# Shaping a minibinder for a bacterial methyltransferase domain

A phenylalanine, the only aromatic residue at the site in question, sits on a helix of the target, a methyltransferase type 11 domain-containing protein from Betaproteobacteria. Computation, not measurement, supplies every structure here and decides whether each mutation strengthens, weakens or maintains binding.

Target: MSETREVPRATCELEQWVLTEIGKRRRSGEAVSAMLAGVGAEVQAQRMADAGARVLLLSDQPAAGRADIDCLPFATVGDGPLPHEPFDLILSQRTLCGMRYDEAKRRLRGLLQRLKIGGKLFISLYGIHSELGDHYADGSKLVSDRFAPVTPALAERYGLAGPVCLYSERNLFSLLMEAGGAVIKTSTSALGHVRGIAARI

Starting binder, 75 residues: SLREKIIELLEELQELLKKADDPEFRRLIQEAIDRFKEALKNGDEANFKELYEQLKNNLEFFKKEFKEEKKKKKS

The predicted pose of the binder on its target:
Amino acid sequence: MSETREVPRATCELEQWVLTEIGKRRRSGEAVSAMLAGVGAEVQAQRMADAGARVLLLSDQPAAGRADIDCLPFATVGDGPLPHEPFDLILSQRTLCGMRYDEAKRRLRGLLQRLKIGGKLFISLYGIHSELGDHYADGSKLVSDRFAPVTPALAERYGLAGPVCLYSERNLFSLLMEAGGAVIKTSTSALGHVRGIAARI
Amino acid sequence: SLREKIIELLEELQELLKKADDPEFRRLIQEAIDRFKEALKNGDEANFKELYEQLKNNLEFFKKEFKEEKKKKKS
Repeated sequence: MSETREVPRATCELEQWVLTEIGKRRRSGEAVSAMLAGVGAEVQAQRMADAGARVLLLSDQPAAGRADIDCLPFATVGDGPLPHEPFDLILSQRTLCGMRYDEAKRRLRGLLQRLKIGGKLFISLYGIHSELGDHYADGSKLVSDRFAPVTPALAERYGLAGPVCLYSERNLFSLLMEAGGAVIKTSTSALGHVRGIAARI
Repeated sequence: SLREKIIELLEELQELLKKADDPEFRRLIQEAIDRFKEALKNGDEANFKELYEQLKNNLEFFKKEFKEEKKKKKS
């Protein structure tokens, strides 16, 4: 149906980690401010709001009206402040794969700066060991040099408009550390995609 | 104290650095050491529990990666 959504197993686990974290903070009596963008973000925004977060959804899709969810198009996001920052939590689902590693690092550094001290970034990226890595021209290159299209059939299925950088779990760990995050967790899904959690300290 | 526990974990990370051979892996370990030392220096006592948990998780990740590298070299 819509190219705005892909629901791999890794995405489901990452979403649960976010909801668990919201629940923990809310049970401690903390207000929770969160930002999210990427694959499945519209549905996940509703789940996060239901769990008690005040949500900023970055999406080009029209948003259903909820008082606890604000929606901004990606084009309005610059270097200036965003509503409700600094955030307790940020969820980035596959948002940084359409750029080179060094640009992803720079963008992640910016995301970490929007967190409170002790705030957490939850991120997923397309994996080099997933099906997307089959026949991927840059598969033997260092992650910093990867930027190539996947096969046309996979590009269509995943809604990928151009070249991507594909990541191993070690590549994600390096990316998060180099962007200035304290990495809490990384893992690789059954489908070969990667996800992780980093804190601002 | 919690500060002492954090220092103990940093010492474990330094020991792992001595054992690591891969230059990129060594760089990542060193970067983690530097970051957590700076956080310990600048943090107040109220933040040390969170810092400890983060450092413990980082150490666990690096230990896992180290074991995986040694397994691959033996196969």

Mutations always refer to the binder, and each variant is compared with the working design, the best so far.

## 1. F61P + E69I

Problem: What do F61P + E69I do in helix 3?

Solution: Predicted affinity decreases, so the starting binder remains the working design. Neither can be placed reliably on the target, leaving no contacts to compare. Proline may disrupt the helix, though its effect is not isolated.

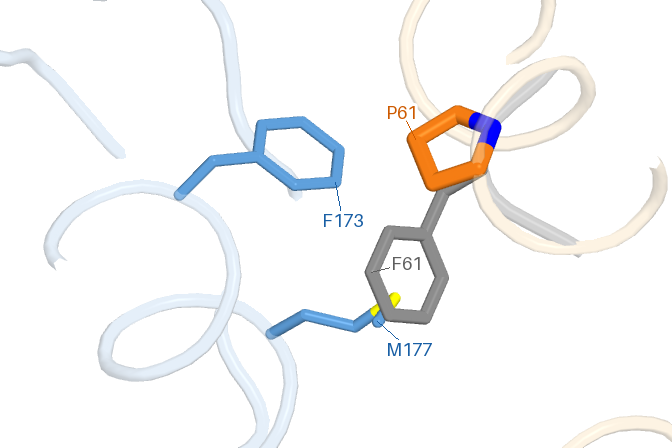
F61P near target Phe173 and Met177, with the old binder laid onto the new pose (old side chain gray, new orange, target residues blue). The close-ups each come from a single predicted structure, whose polar contacts are dashed; a bond that most other predictions lack is treated as absent in the text.

## 2. E65D

Problem: How does E65D, a shorter acid in helix 3, fare?

Solution: Predicted affinity probably decreases, and Glu65 stays. The binder's placement is uncertain with either residue, so contacts offer no explanation.

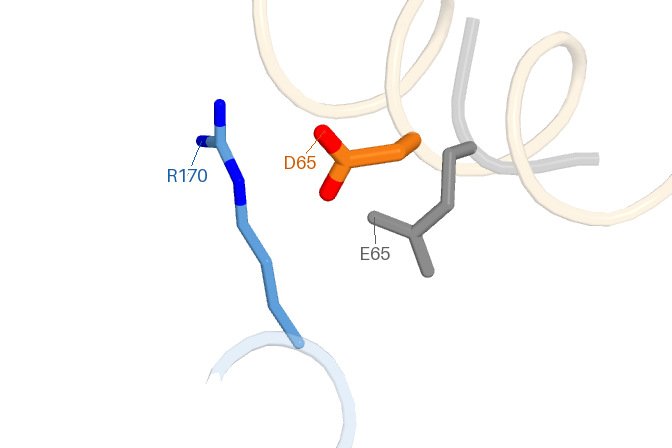
E65D beside target Arg170.

## 3. F25H + E65D

Problem: What happens with F25H + E65D, in helices 2 and 3?

Solution: The pair decreases predicted affinity and is dropped. Histidine is more polar than phenylalanine, but with placement still unresolved, its role is unclear.

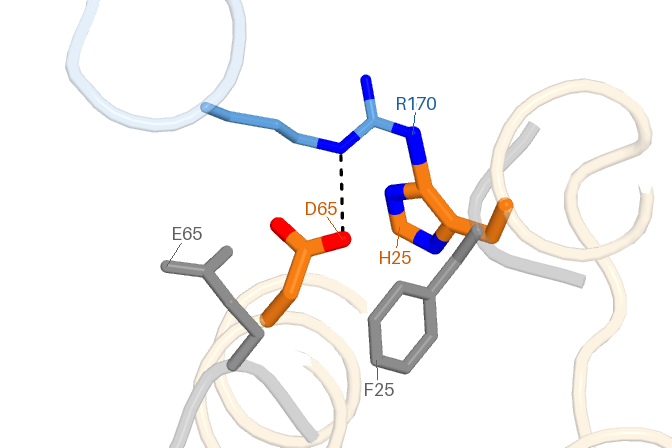
E65D and F25H with target Arg170.

## 4. L28N + F62Y

Problem: What comes of adding polar groups to helices 2 and 3 through L28N + F62Y?

Solution: Predicted affinity decreases, and neither mutation is kept. Polar groups can be costly to bury, but no dependable model of the complex supports that explanation here.

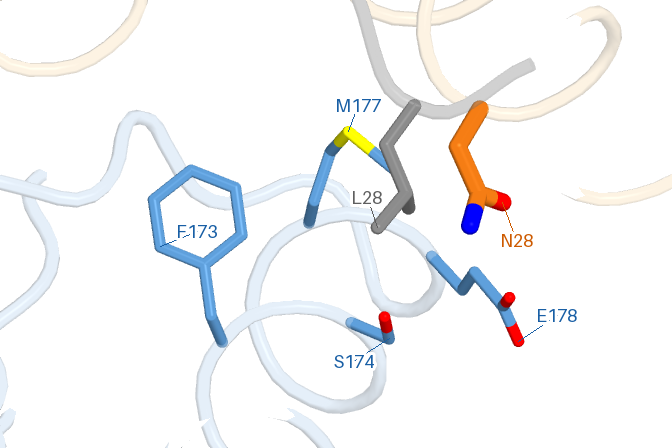
L28N with target Phe173, Ser174, Met177 and Glu178.

## 5. F62K

Problem: What if F62K replaces a ring in helix 3 with a positive charge?

Solution: The result is a decrease in predicted affinity, so Phe62 stays. Placement remains uncertain. Since the tyrosine variant also loses, this position may prefer a nonpolar side chain.

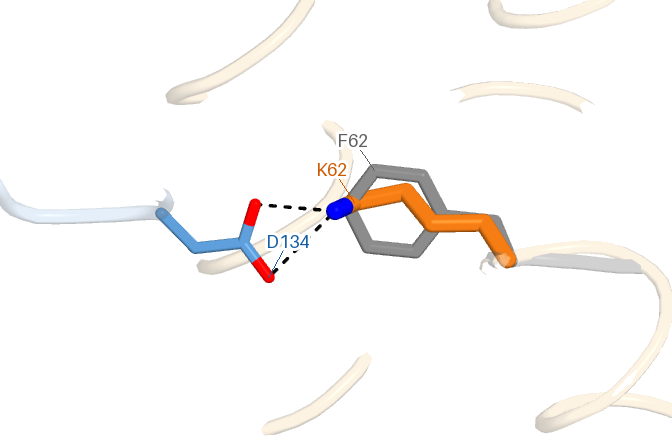
F62K near target Asp134, with the old binder laid onto the new pose.

## 6. Q54I

Problem: How does Q54I, in helix 3, affect the binder?

Solution: Predicted affinity increases, and this variant becomes the working design. The binder now has a credible position, with Ile54 resting against target Ala182 and Ile184. Isoleucine likely suits this nonpolar strand surface better than glutamine's amide does.

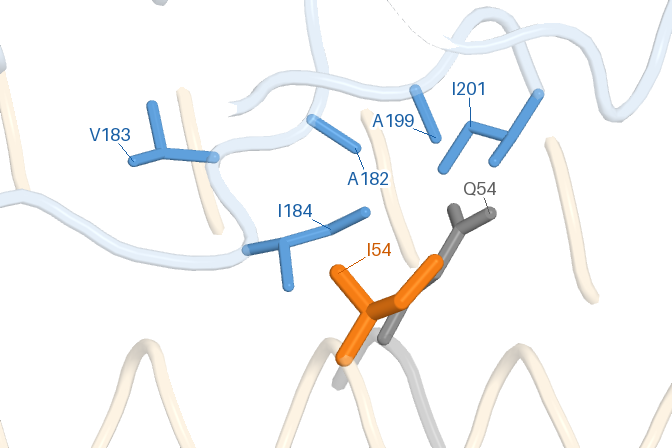
Q54I with target Ala182, Val183, Ile184, Ala199 and Ile201.

## 7. R35F

Problem: What follows when R35F puts a ring into helix 2?

Solution: It increases predicted affinity and is carried forward. Binder Arg35 hydrogen-bonds to the backbone of target Met177 and Gly181 and touches Gly180 and Ile201. Phe35 gives up those bonds and lies against Gly181, Ala182 and Ile201. Glycine leaves the backbone exposed, plausibly making a good seat for a flat ring.

Other contacts shift too. Binder Leu28 meets target Met177, and binder Glu31 comes near the like-charged target Glu178. Binder Phe36 and Ala39 leave target Ile201, and binder Asn57 loses its hydrogen bond to the backbone of target Ile184.

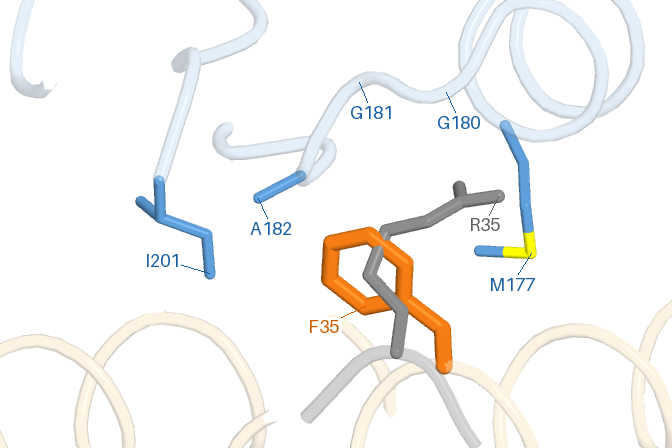
R35F with target Met177, Gly180, Gly181, Ala182 and Ile201.

## 8. D22Q + K64L

Problem: What is the effect of removing two charges with D22Q + K64L?

Solution: Predicted affinity decreases sharply, and both are discarded. In the working design, the binder's loop residue Asp22 grazes target Arg170, while Lys64 in helix 3 forms a salt bridge with target Glu169. The variant has no reliable placement. Leucine cannot form that bridge, a possible cause, but either mutation could be responsible.

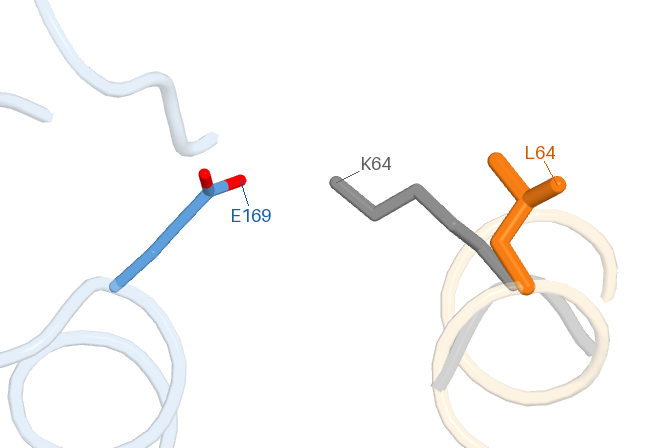
K64L near target Glu169, with the variant laid onto the earlier design's pose.

## 9. F25Y

Problem: What does the added hydroxyl of F25Y do in helix 2?

Solution: It brings a large decrease in predicted affinity and is not kept. Binder Phe25 leans on target Arg170, whereas the tyrosine variant cannot be positioned with confidence. The hydroxyl may be too bulky or too polar, and polarity would also fit the earlier histidine result.

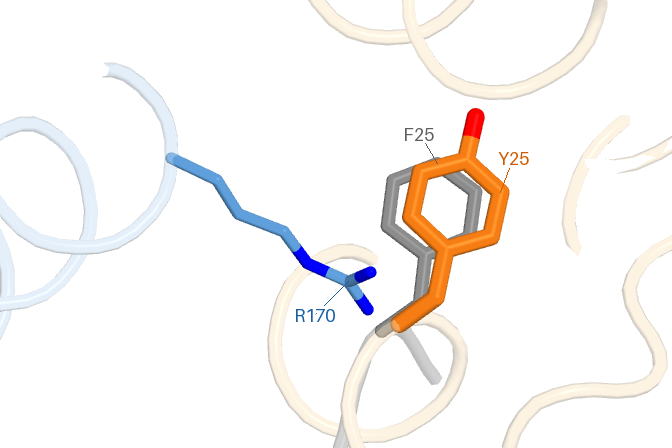
F25Y beside target Arg170.

## 10. A32Y + N57M

Problem: How do the larger side chains of A32Y + N57M fare?

Solution: Predicted affinity decreases steeply, leaving the working design as it is. Binder Ala32, in helix 2, touches target Met177, and binder Asn57, in helix 3, only brushes target Ile184. After mutation, the placement becomes uncertain. Tyrosine may crowd a space that fits alanine, although methionine could contribute.

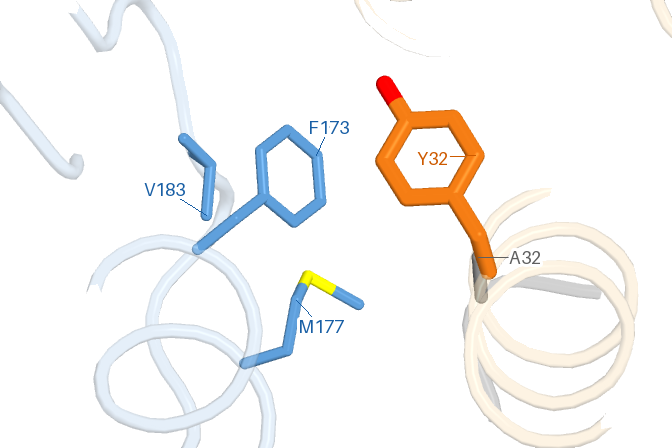
A32Y with target Phe173, Met177 and Val183.

## 11. D22E + E31L

Problem: What do D22E + E31L do in the loop and helix 2?

Solution: Together they increase predicted affinity greatly, and both join the working design. Binder Glu22 makes a salt bridge with target Arg170, which the shorter Asp22 hardly reaches. Binder Leu31 settles against target Met177 and Glu178, replacing an acid that sits close to Glu178. Added attraction and relieved repulsion could both help, and their shares cannot be separated.

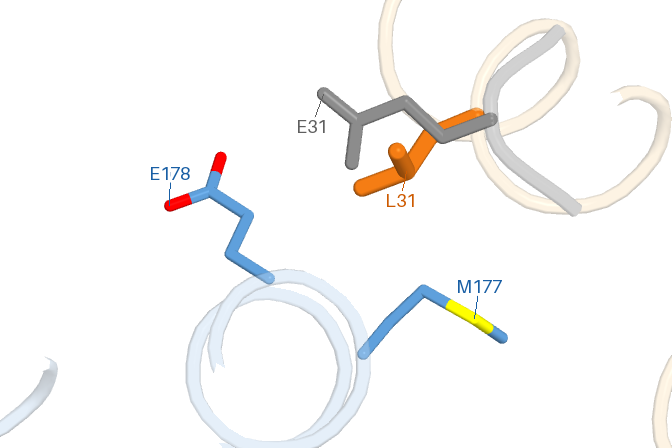
E31L with target Met177 and Glu178.

## 12. E65D

Problem: How does E65D behave in the current working design?

Solution: Predicted affinity decreases, so Glu65 is retained. Both acids form a salt bridge with target Arg170, but only glutamate also lies against that side chain. Its extra methylene apparently adds something that charge alone does not.

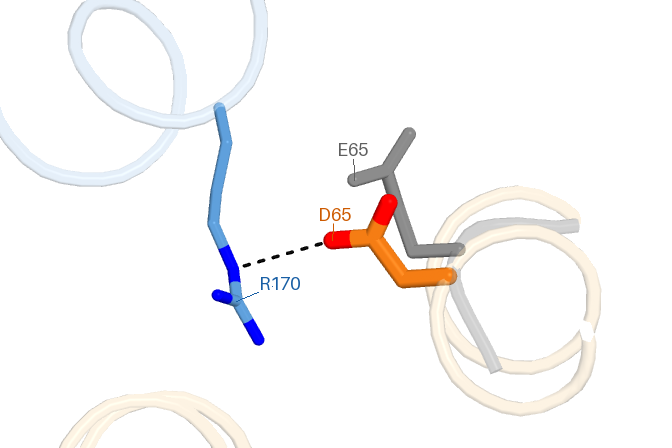
E65D next to target Arg170.

## 13. F61H

Problem: What happens when F61H swaps one ring for another in helix 3?

Solution: The decrease in predicted affinity is large, and Phe61 stays. Binder Phe61 spans target Glu169, Arg170 and Phe173, while His61 reaches only Phe173. Binder Phe25, Phe35 and Asn58 also lose contact with target Arg170, Met177 and Phe173, respectively. The larger, nonpolar ring seems to steady the wider interface.

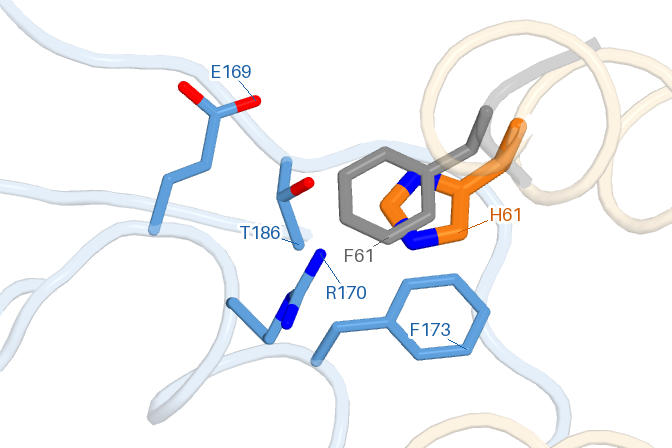
F61H with target Glu169, Arg170, Phe173 and Thr186.

## 14. F25L + A32V

Problem: What results from F25L + A32V, both in helix 2?

Solution: Predicted affinity increases, and both are adopted. Binder Leu25 keeps the contact with target Arg170, so a ring appears unnecessary there. Binder Ala32 by now scarcely meets target Met177, whereas Val32 nestles against both Met177 and Phe173. Valine may fill a gap too small for tyrosine, but neither mutation is tested alone.

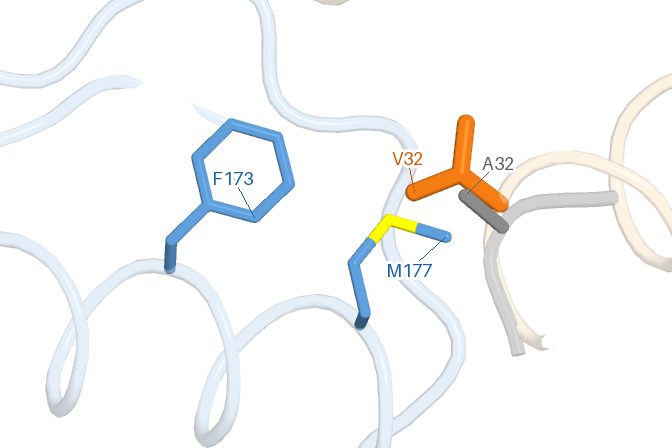
A32V with target Phe173 and Met177.

## 15. L31M

Problem: What does the more flexible side chain of L31M do in helix 2?

Solution: Predicted affinity is essentially unchanged, and Leu31 stays. Both residues contact target Met177 and Glu178, suggesting that either nonpolar shape serves.

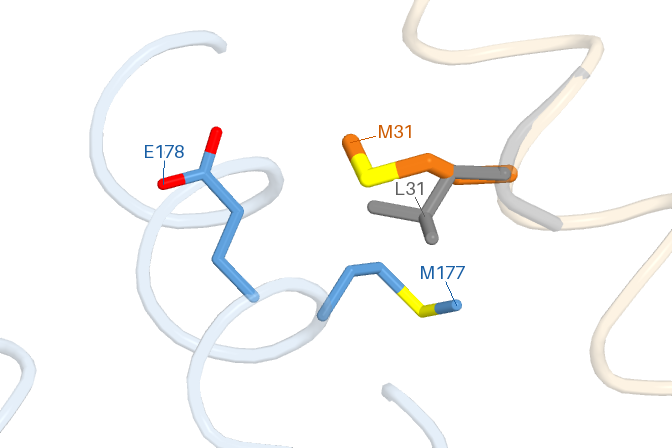
L31M with target Met177 and Glu178.

## What this target wants from a binder

The best design is variant 14, carrying D22E + F25L + E31L + A32V + R35F + Q54I. Its predicted affinity is far above that of the start, and its interface is modelled with confidence.

Final binder: SLREKIIELLEELQELLKKADEPELRRLIQLVIDFFKEALKNGDEANFKELYEILKNNLEFFKKEFKEEKKKKKS

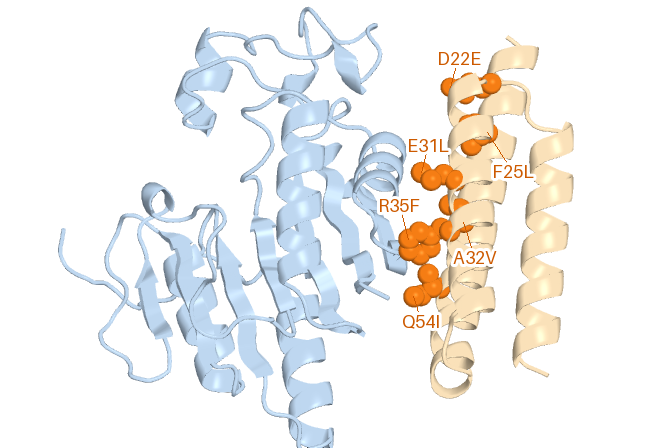
The final complex, with the target pale blue, the binder pale orange and side chains that differ from the start as orange spheres.

The predictions favor a nonpolar center around target Phe173 and Met177, covered by binder Leu28, Leu31, Val32, Phe61 and Phe62. Beside it, they favor a ring at binder position 35, over target Gly180, Gly181, Ala182 and Ile201, and isoleucine at 54, against target Ala182 and Ile184. Binder Leu25 adds nonpolar contact with target Arg170, and binder Asn58 hydrogen-bonds to the backbone of target Val183.

At the edges, the favored design matches charges. Binder Glu22 and Glu65 pair with target Arg170, binder Lys64 with target Glu169, and binder Arg27 with target Glu178.

On the binder, the predictions argue against tyrosine at 25, histidine at 61, lysine at 62 and aspartate at 65. With less certainty, because the evidence comes from paired mutations, they also discourage an acid at 31, a bulky ring at 32 and losing the charges at 22 and 64.